# Substitutions in a minibinder against a chlorite dismutase family protein

The starting design was an 83-residue minibinder, with three strands followed by two helices, directed at a bacterial chlorite dismutase family protein. All structures and outcomes described here were computed, and none was measured in an experiment.

Target sequence: MTMIGRTYSSGREPNLEEWLLNKPLQNALNPDFPWAIWYPLRRNPEFYRLEHRERGRILGEHAMLGRSYAADGHASDIRLACFGLDTNDNEFVIGLVGPDLYPLSRLIQDMRSTEQTTKYIESLGPFFIGKVRQRFATCF

Starting design: MSNPVKDTGIYVWIFSNGKGPYPAILITPNVKVVFVGIKGVPLTPEEIEKLLDGFSDEEVLKAAKKIYEENKEDIEEFLKRFR

Here is the predicted structure of the unmutated complex.
Amino acid sequence: MTMIGRTYSSGREPNLEEWLLNKPLQNALNPDFPWAIWYPLRRNPEFYRLEHRERGRILGEHAMLGRSYAADGHASDIRLACFGLDTNDNEFVIGLVGPDLYPLSRLIQDMRSTEQTTKYIESLGPFFIGKVRQRFATCF
Amino acid sequence: MSNPVKDTGIYVWIFSNGKGPYPAILITPNVKVVFVGIKGVPLTPEEIEKLLDGFSDEEVLKAAKKIYEENKEDIEEFLKRFR
Repeated sequence: MTMIGRTYSSGREPNLEEWLLNKPLQNALNPDFPWAIWYPLRRNPEFYRLEHRERGRILGEHAMLGRSYAADGHASDIRLACFGLDTNDNEFVIGLVGPDLYPLSRLIQDMRSTEQTTKYIESLGPFFIGKVRQRFATCF
Repeated sequence: MSNPVKDTGIYVWIFSNGKGPYPAILITPNVKVVFVGIKGVPLTPEEIEKLLDGFSDEEVLKAAKKIYEENKEDIEEFLKRFR
């Protein structure tokens, strides 16, 4: 089982290097974040037919929940776009990282009640639950 | 000339052989992160941690290097596209 994706931008970020490089790398390298949950997802096509305002409202609900967990130091994310790169046609691969496993699991539970997840997720998972063992800045 | 932000990606390789725990490697152009993990199971977080901690760093690293070598050409070609 292989999950492949790349960091991405909304196209409006004032600091692309921060969003595409620094933040994902800091989350991957943070020694305080040994736990990760990795999972792919695909939205159903109806999500992309929504009016811009409605899509923004739905994404805002989901984003607010994620920001709350991040502000408390419980979870951060590494978000990868897969479109055309994944053999199972997943659209995103998400890595949730944090100091403890329970809050990561809790965040996923809380996100299942959001409008995006209840109405517009066609496929979610499988989930990989991992603990960091080693980090390498160069080759093995 | 090149935009270094444009050429960067983060990739996850997760190997599953049905025996779990499984090694996984997050690979970026500059960093590799080795995990030990399992697919989601009906276990508590404490039970999962005990299971994963039962593997030595040597076992996990050996398995991760094997996965990397088995996929090396695909990984390196993919990263070359994003350099």

In the starting model, the binder's third strand formed backbone hydrogen bonds along the target's Ile129 to Phe136 stretch. The binder's first helix lay against target Trp35, Leu101 and Tyr102, and its second reached target Phe140. Each design below was compared with the parent sequence, meaning the best one up to that point. Substitutions are always in the binder.

## Design 1

Changing tyrosine 11 to threonine, tryptophan 13 to serine and proline 45 to tryptophan gave a design that scored below the parent sequence. Both first-strand positions touched the target's N-terminal strand only lightly, before and after. In the first helix, Trp45 kept the proline's contacts with target Leu101 and Tyr102 and added Ser105. Stripping two aromatic rings from a strand may have outweighed that gain, but the effects could not be separated.

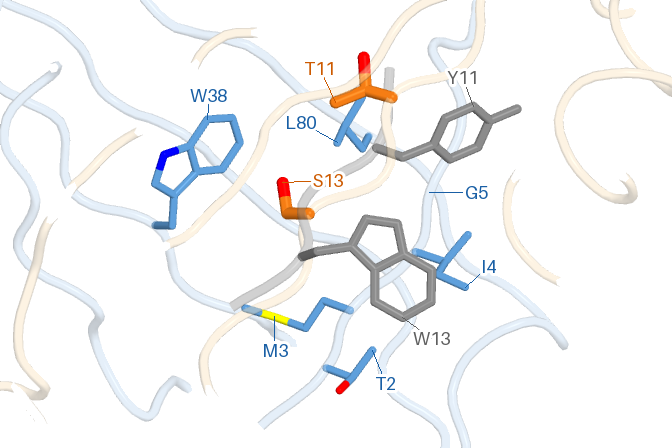
Tyrosine 11 to threonine and tryptophan 13 to serine near target Thr2 to Gly5, with old side chains gray, new ones orange and target residues blue. In every panel, a dashed line is a polar contact in that particular model; only those that persist from model to model count as bonds in the text.

## Design 2

Tryptophan 13 to tyrosine, made alone, left the predicted interaction about the same. Where the tryptophan had grazed target Thr2 and Met3, the tyrosine rested against Thr2 and Ile4. Either ring seemed acceptable, and the parent sequence was kept.

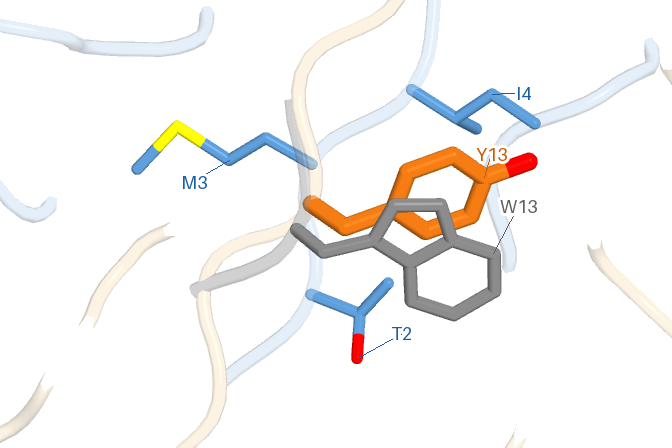
Tryptophan 13 to tyrosine beside target Thr2, Met3 and Ile4.

## Design 3

With serine 16 to tyrosine, asparagine 30 to aspartate and valine 36 to tyrosine, the modelled interaction got stronger. In the first strand, Ser16 had only brushed target Met1. Tyr16 paired with that residue's backbone, lay against target Met1, Met3, Pro126 and Phe128, and hydrogen-bonded to the Phe128 backbone.

Binder Asp30 remained a peripheral loop residue, while Tyr36 kept its backbone bond to target Lys131 but lost the valine's contact with Arg133. A ring covering nonpolar surface at position 16 was the likeliest benefit, though it was never tested alone. All three substitutions were carried forward.

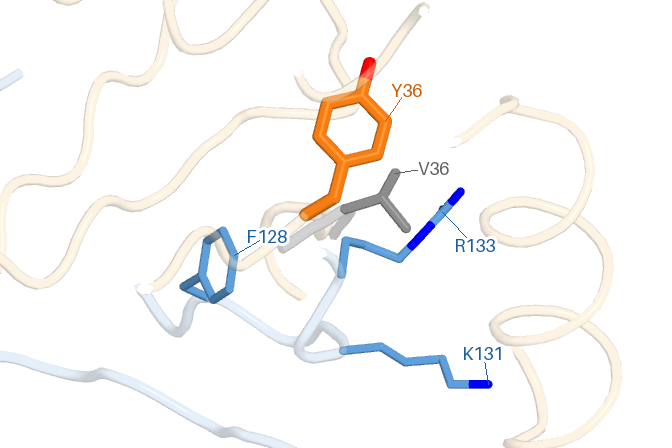
Valine 36 to tyrosine with target Phe128, Lys131 and Arg133.

## Design 4

Valine 33 to tryptophan, glycine 37 to serine and lysine 65 to tyrosine together scored far below the parent sequence. The binder could no longer be placed reliably, so no new contacts could be read. Val33 and Gly37 had lain in the third strand, in light contact with the target, and Lys65 had met target Phe140. Added bulk may have crowded the strand pairing.

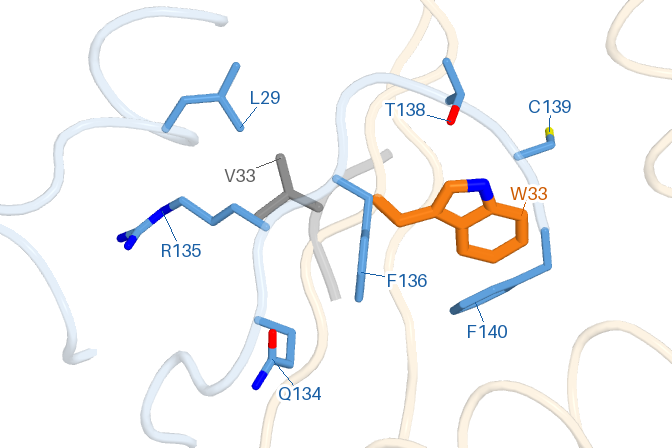
Valine 33 to tryptophan near target Leu29, Gln134, Arg135 and Phe136.

## Design 5

Isoleucine 25 to valine was predicted to destabilize the complex. The second-strand isoleucine had rested against target Phe140, which the valine, one carbon smaller, hardly reached. That lost hydrophobic contact probably explained the result.

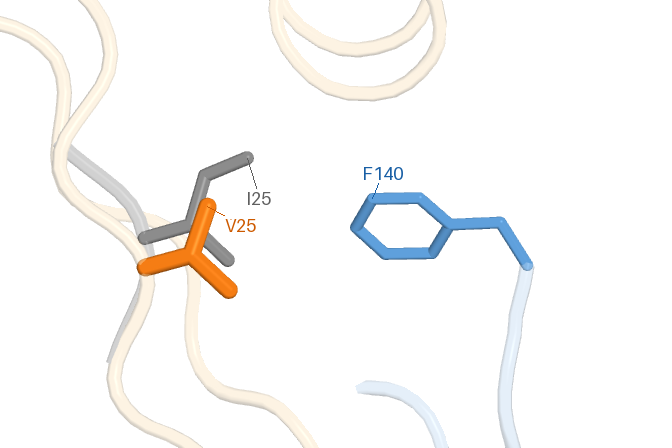
Isoleucine 25 to valine beside target Phe140.

## Design 6

A design combining glycine 9 to glutamate, isoleucine 14 to tyrosine and tyrosine 36 to histidine underperformed in silico. Glu9 made only faint contacts from its loop, and His36 added a hydrogen bond to target Arg133. In the first strand, Tyr14 lost the isoleucine's contact with target Trp38 and took over the backbone pairing with target Met1 from binder Tyr16. This rearrangement may have been the cost, although no substitution was isolated.

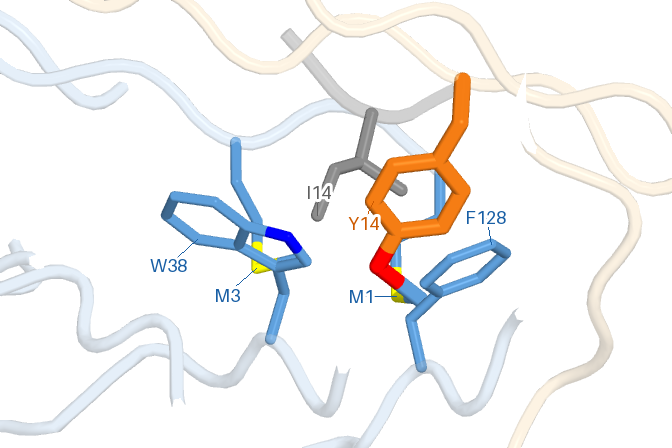
Isoleucine 14 to tyrosine among target Met1, Met3, Trp38 and Phe128.

## Design 7

Leucine 52 to arginine scored far below the parent sequence, and no dependable binding arrangement emerged. From the first helix, the leucine had pressed against target Gly130 and Lys131, with its backbone bonded to Arg133. A long, positive side chain was probably ill suited to a close-fitting site beside two positive target residues.

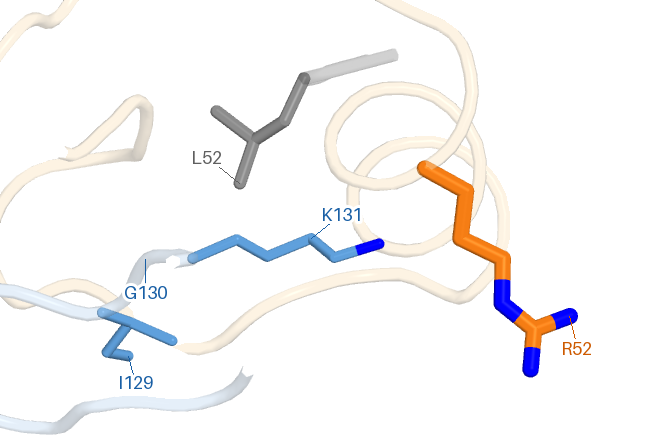
Leucine 52 to arginine, laid onto the earlier design's pose, with target Ile129, Gly130 and Lys131.

## Design 8

The modelled interaction became much weaker with tyrosine 68 to arginine. The tyrosine, in the second helix, had lain against target Phe140, whereas the arginine found no lasting partner. Arginine can stack on aromatic rings, but here it apparently could not replace a ring-to-ring contact.

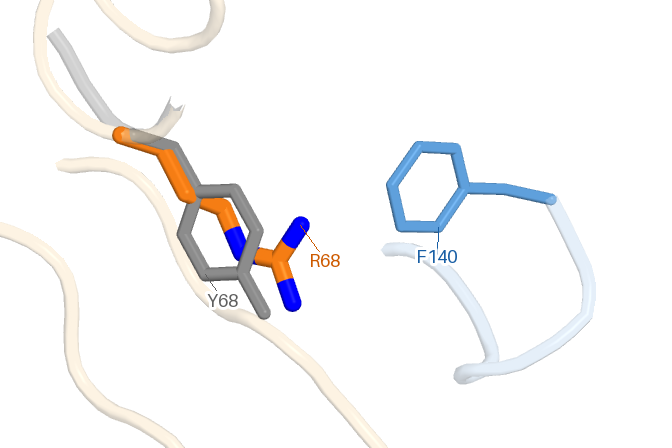
Tyrosine 68 to arginine near target Phe140.

## Design 9

Tyrosine 22 to phenylalanine, glycine 37 to asparagine and isoleucine 48 to phenylalanine underperformed by a wide margin in silico, leaving the binder's position uncertain. Tyr22 had only skimmed target Phe128, while Ile48 had fitted against target Trp35 and Ile129. As in design 4, Gly37 had acquired a side chain next to target Phe128 to Gly130. Space there may be tight, but both designs carried other substitutions.

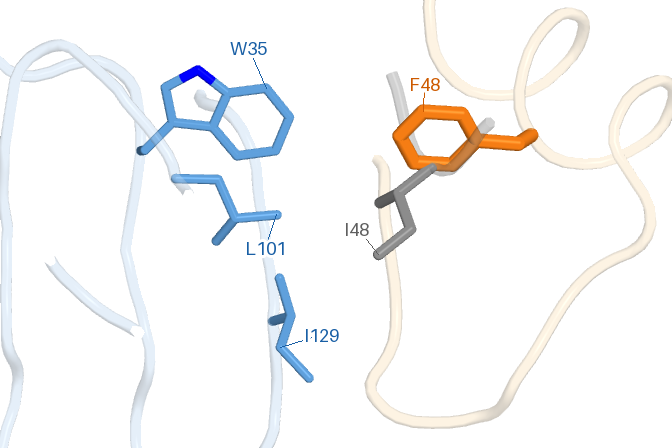
Isoleucine 48 to phenylalanine with target Trp35, Leu101 and Ile129.

## Design 10

Valine 31 to leucine, valine 34 to tryptophan and phenylalanine 35 to leucine were together predicted to destabilize the complex severely. No trustworthy placement resulted. All three lay in the third strand, where Val31 had been marginal, Val34 had paired with target Arg133 and Gln134, and Phe35 had nestled among target Ala36, Trp38, Phe128, Lys131 and Val132. Losing two strand-favoring valines and a central ring plausibly disrupted the fit.

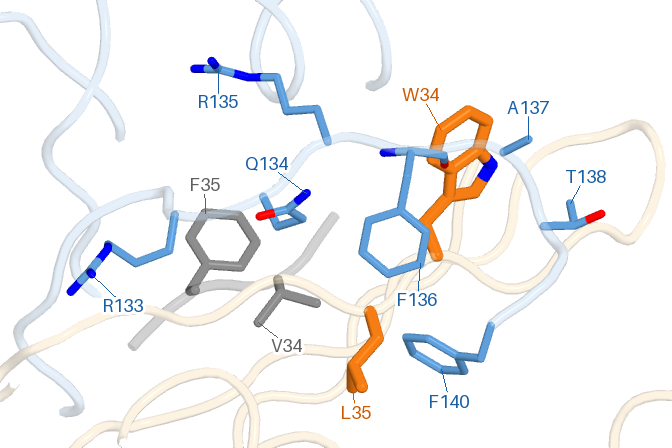
Phenylalanine 35 to leucine and valine 34 to tryptophan, laid onto the earlier design's pose, along target Arg133 to Thr138 and Phe140.

## Design 11

Valine 33 to leucine scored below the parent sequence. The leucine turned light contacts with target Ala28, Leu29 and Arg135 into firmer ones, so the contacts did not explain the decline. Valine's compact shape and preference for strands may have mattered more, which would also fit the tryptophan in design 4.

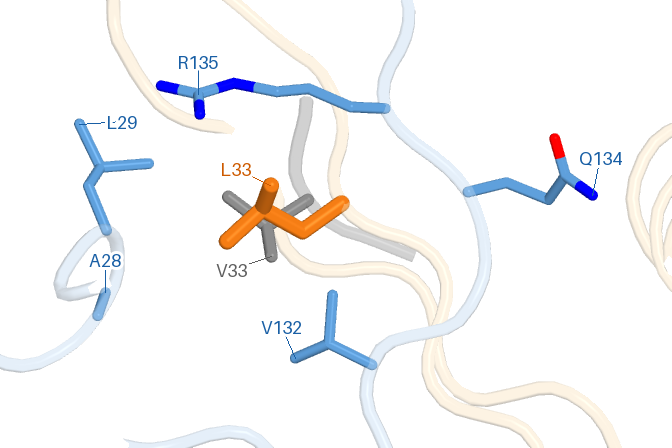
Valine 33 to leucine among target Ala28, Leu29, Val132 and Arg135.

## Design 12

Phenylalanine 35 to tyrosine weakened the modelled interaction. The ring kept most of its neighbors but lost target Trp38, and binder Tyr16 lost its packing against target Met3 and Phe128. The added hydroxyl probably sat poorly in this largely nonpolar pocket.

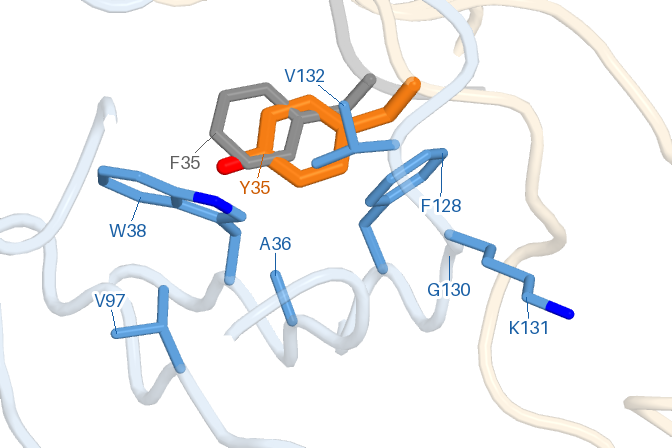
Phenylalanine 35 to tyrosine among target Ala36, Trp38, Phe128, Lys131 and Val132.

## Design 13

Threonine 28 to alanine outperformed the parent sequence in silico. In the parent, this second-strand threonine made only slight contact with target Leu25, whereas the alanine settled against it. Binder Val5 also gained contact with target Leu20. A small side chain with no hydroxyl may have allowed a closer approach to this leucine-rich helix. The substitution was carried forward.

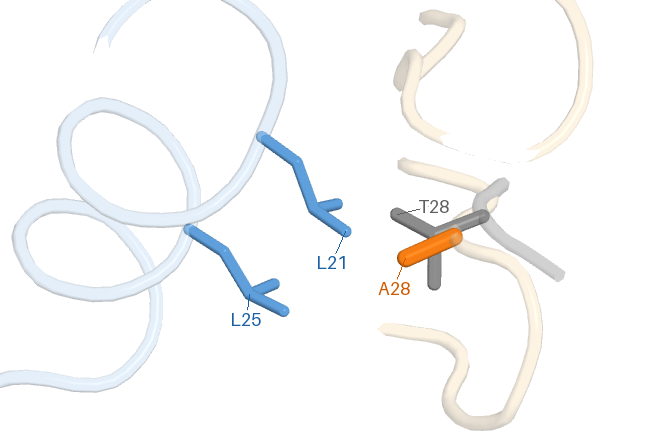
Threonine 28 to alanine beside target Leu21 and Leu25.

## Design 14

Aspartate 7 to isoleucine, tyrosine 22 to proline and valine 31 to glutamine made the modelled interaction far weaker. Position 7 stayed clear of the target, and Pro22 met target Phe128. Gln31 kept the valine's contact with target Leu25 but lost Phe136. A polar group between hydrophobic residues, or a proline within a strand, could have been responsible.

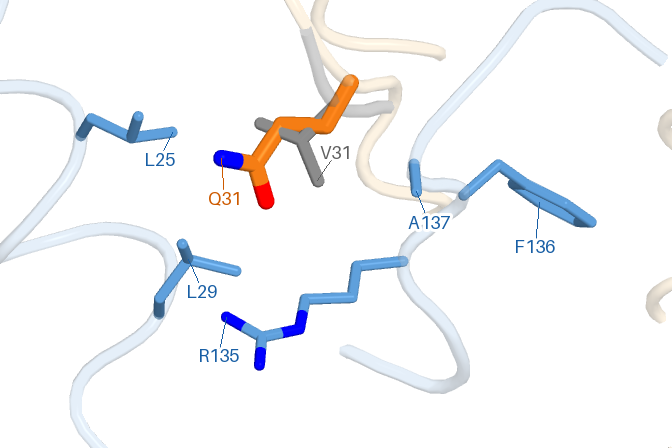
Valine 31 to glutamine with target Leu25, Leu29 and Phe136.

## Design 15

Tyrosine 22 to proline, tyrosine 36 to valine and phenylalanine 82 to serine scored below the parent sequence. Val36 regained contact with target Arg133, but Pro22 did not engage the target, and Ser82, in the second helix, gave up the ring's contact with target Leu85. Binder Tyr16 and Ala28 lost contacts too, so the cause remained unclear.

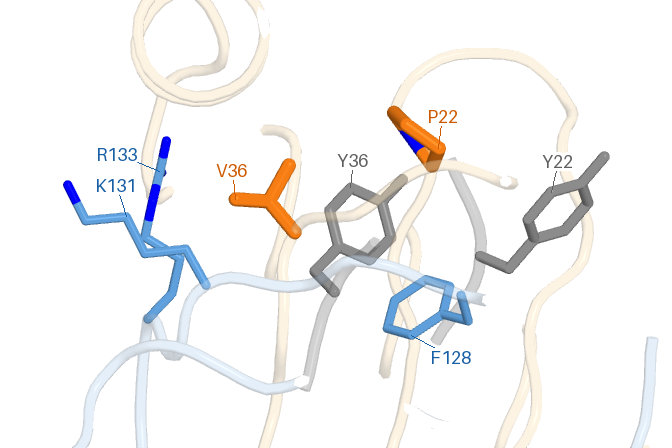
Tyrosine 36 to valine and tyrosine 22 to proline with target Phe128, Lys131 and Arg133.

## Design 16

Phenylalanine 55 to glycine underperformed in silico. This loop position kept its backbone hydrogen bond to target Arg133, so the contacts offered no explanation. Glycine may have loosened the link between the binder's helices.

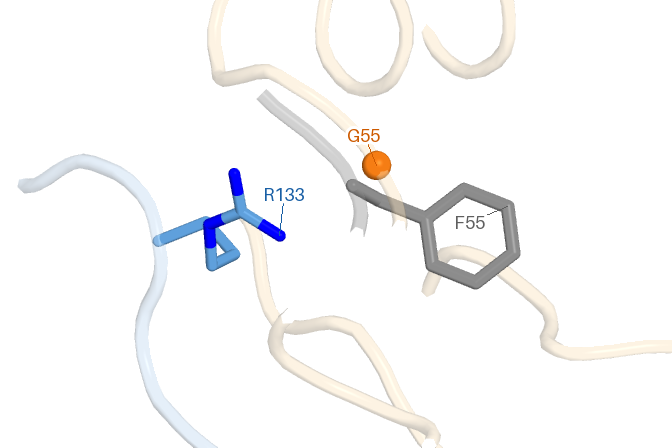
Phenylalanine 55 to glycine near target Arg133.

## Design 17

Glutamate 49 to phenylalanine was predicted to destabilize the complex greatly. Both side chains reached target Trp35 from the first helix, but only glutamate formed a salt bridge with target Lys131. Losing that charge pair was the likely cause.

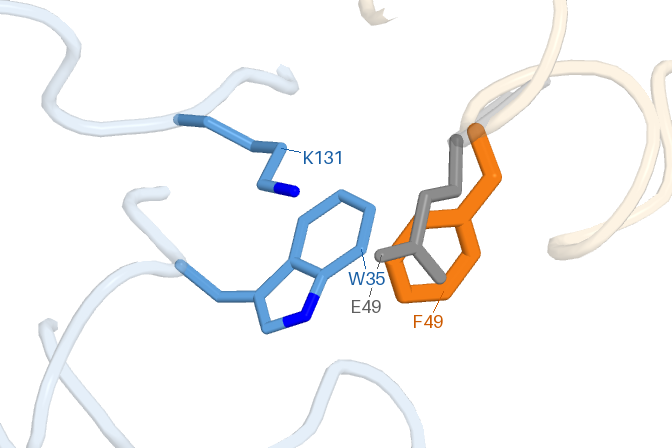
Glutamate 49 to phenylalanine with target Trp35 and Lys131.

## Design 18

With aspartate 53 to valine, the modelled interaction got weaker. The aspartate had been in loose contact with target Lys131, and the valine had no consistent partner. Even a distant opposite charge may have helped, and valine is also a poor helix former.

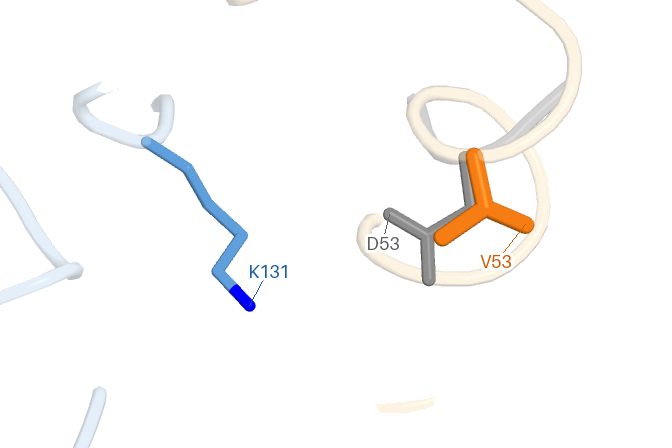
Aspartate 53 to valine near target Lys131.

## What this target wants from a binder

Design 13 was the best overall. It carried serine 16 to tyrosine, threonine 28 to alanine, asparagine 30 to aspartate and valine 36 to tyrosine, and it scored far above the starting design, with a confidently predicted interface.

Final design: MSNPVKDTGIYVWIFYNGKGPYPAILIAPDVKVVFYGIKGVPLTPEEIEKLLDGFSDEEVLKAAKKIYEENKEDIEEFLKRFR

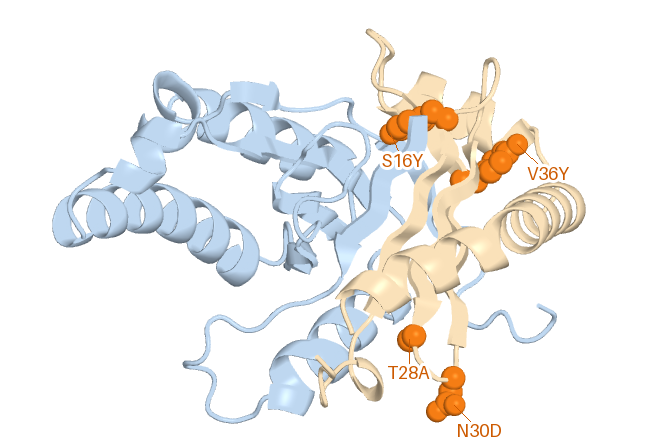
The final complex, with the target pale blue, the binder pale orange and side chains that differ from the start as orange spheres.

The predictions favored a binder that paired its first strand with target Met1 to Thr7 and its third with target Ile129 to Ala137. Close-fitting nonpolar side chains supported that pairing: binder Phe35 near target Trp38 and Phe128, Leu52 against target Gly130, and Ala28 against target Leu25. Target Phe140 was best served by isoleucine at binder position 25 and an aromatic ring at 68. Tyr16 probably contributed, although it arrived with other substitutions.

Negative charge suited the target's basic residues, with binder Glu49 and Asp53 near Lys131 and binder Asp57 paired with Arg133. The models disfavored removing the acids at 49 or 53, placing arginine at 52 or 68, adding a hydroxyl at 35, enlarging Val33 and putting glycine at 55. Less certainly, they argued against a side chain at 37 or proline at 22.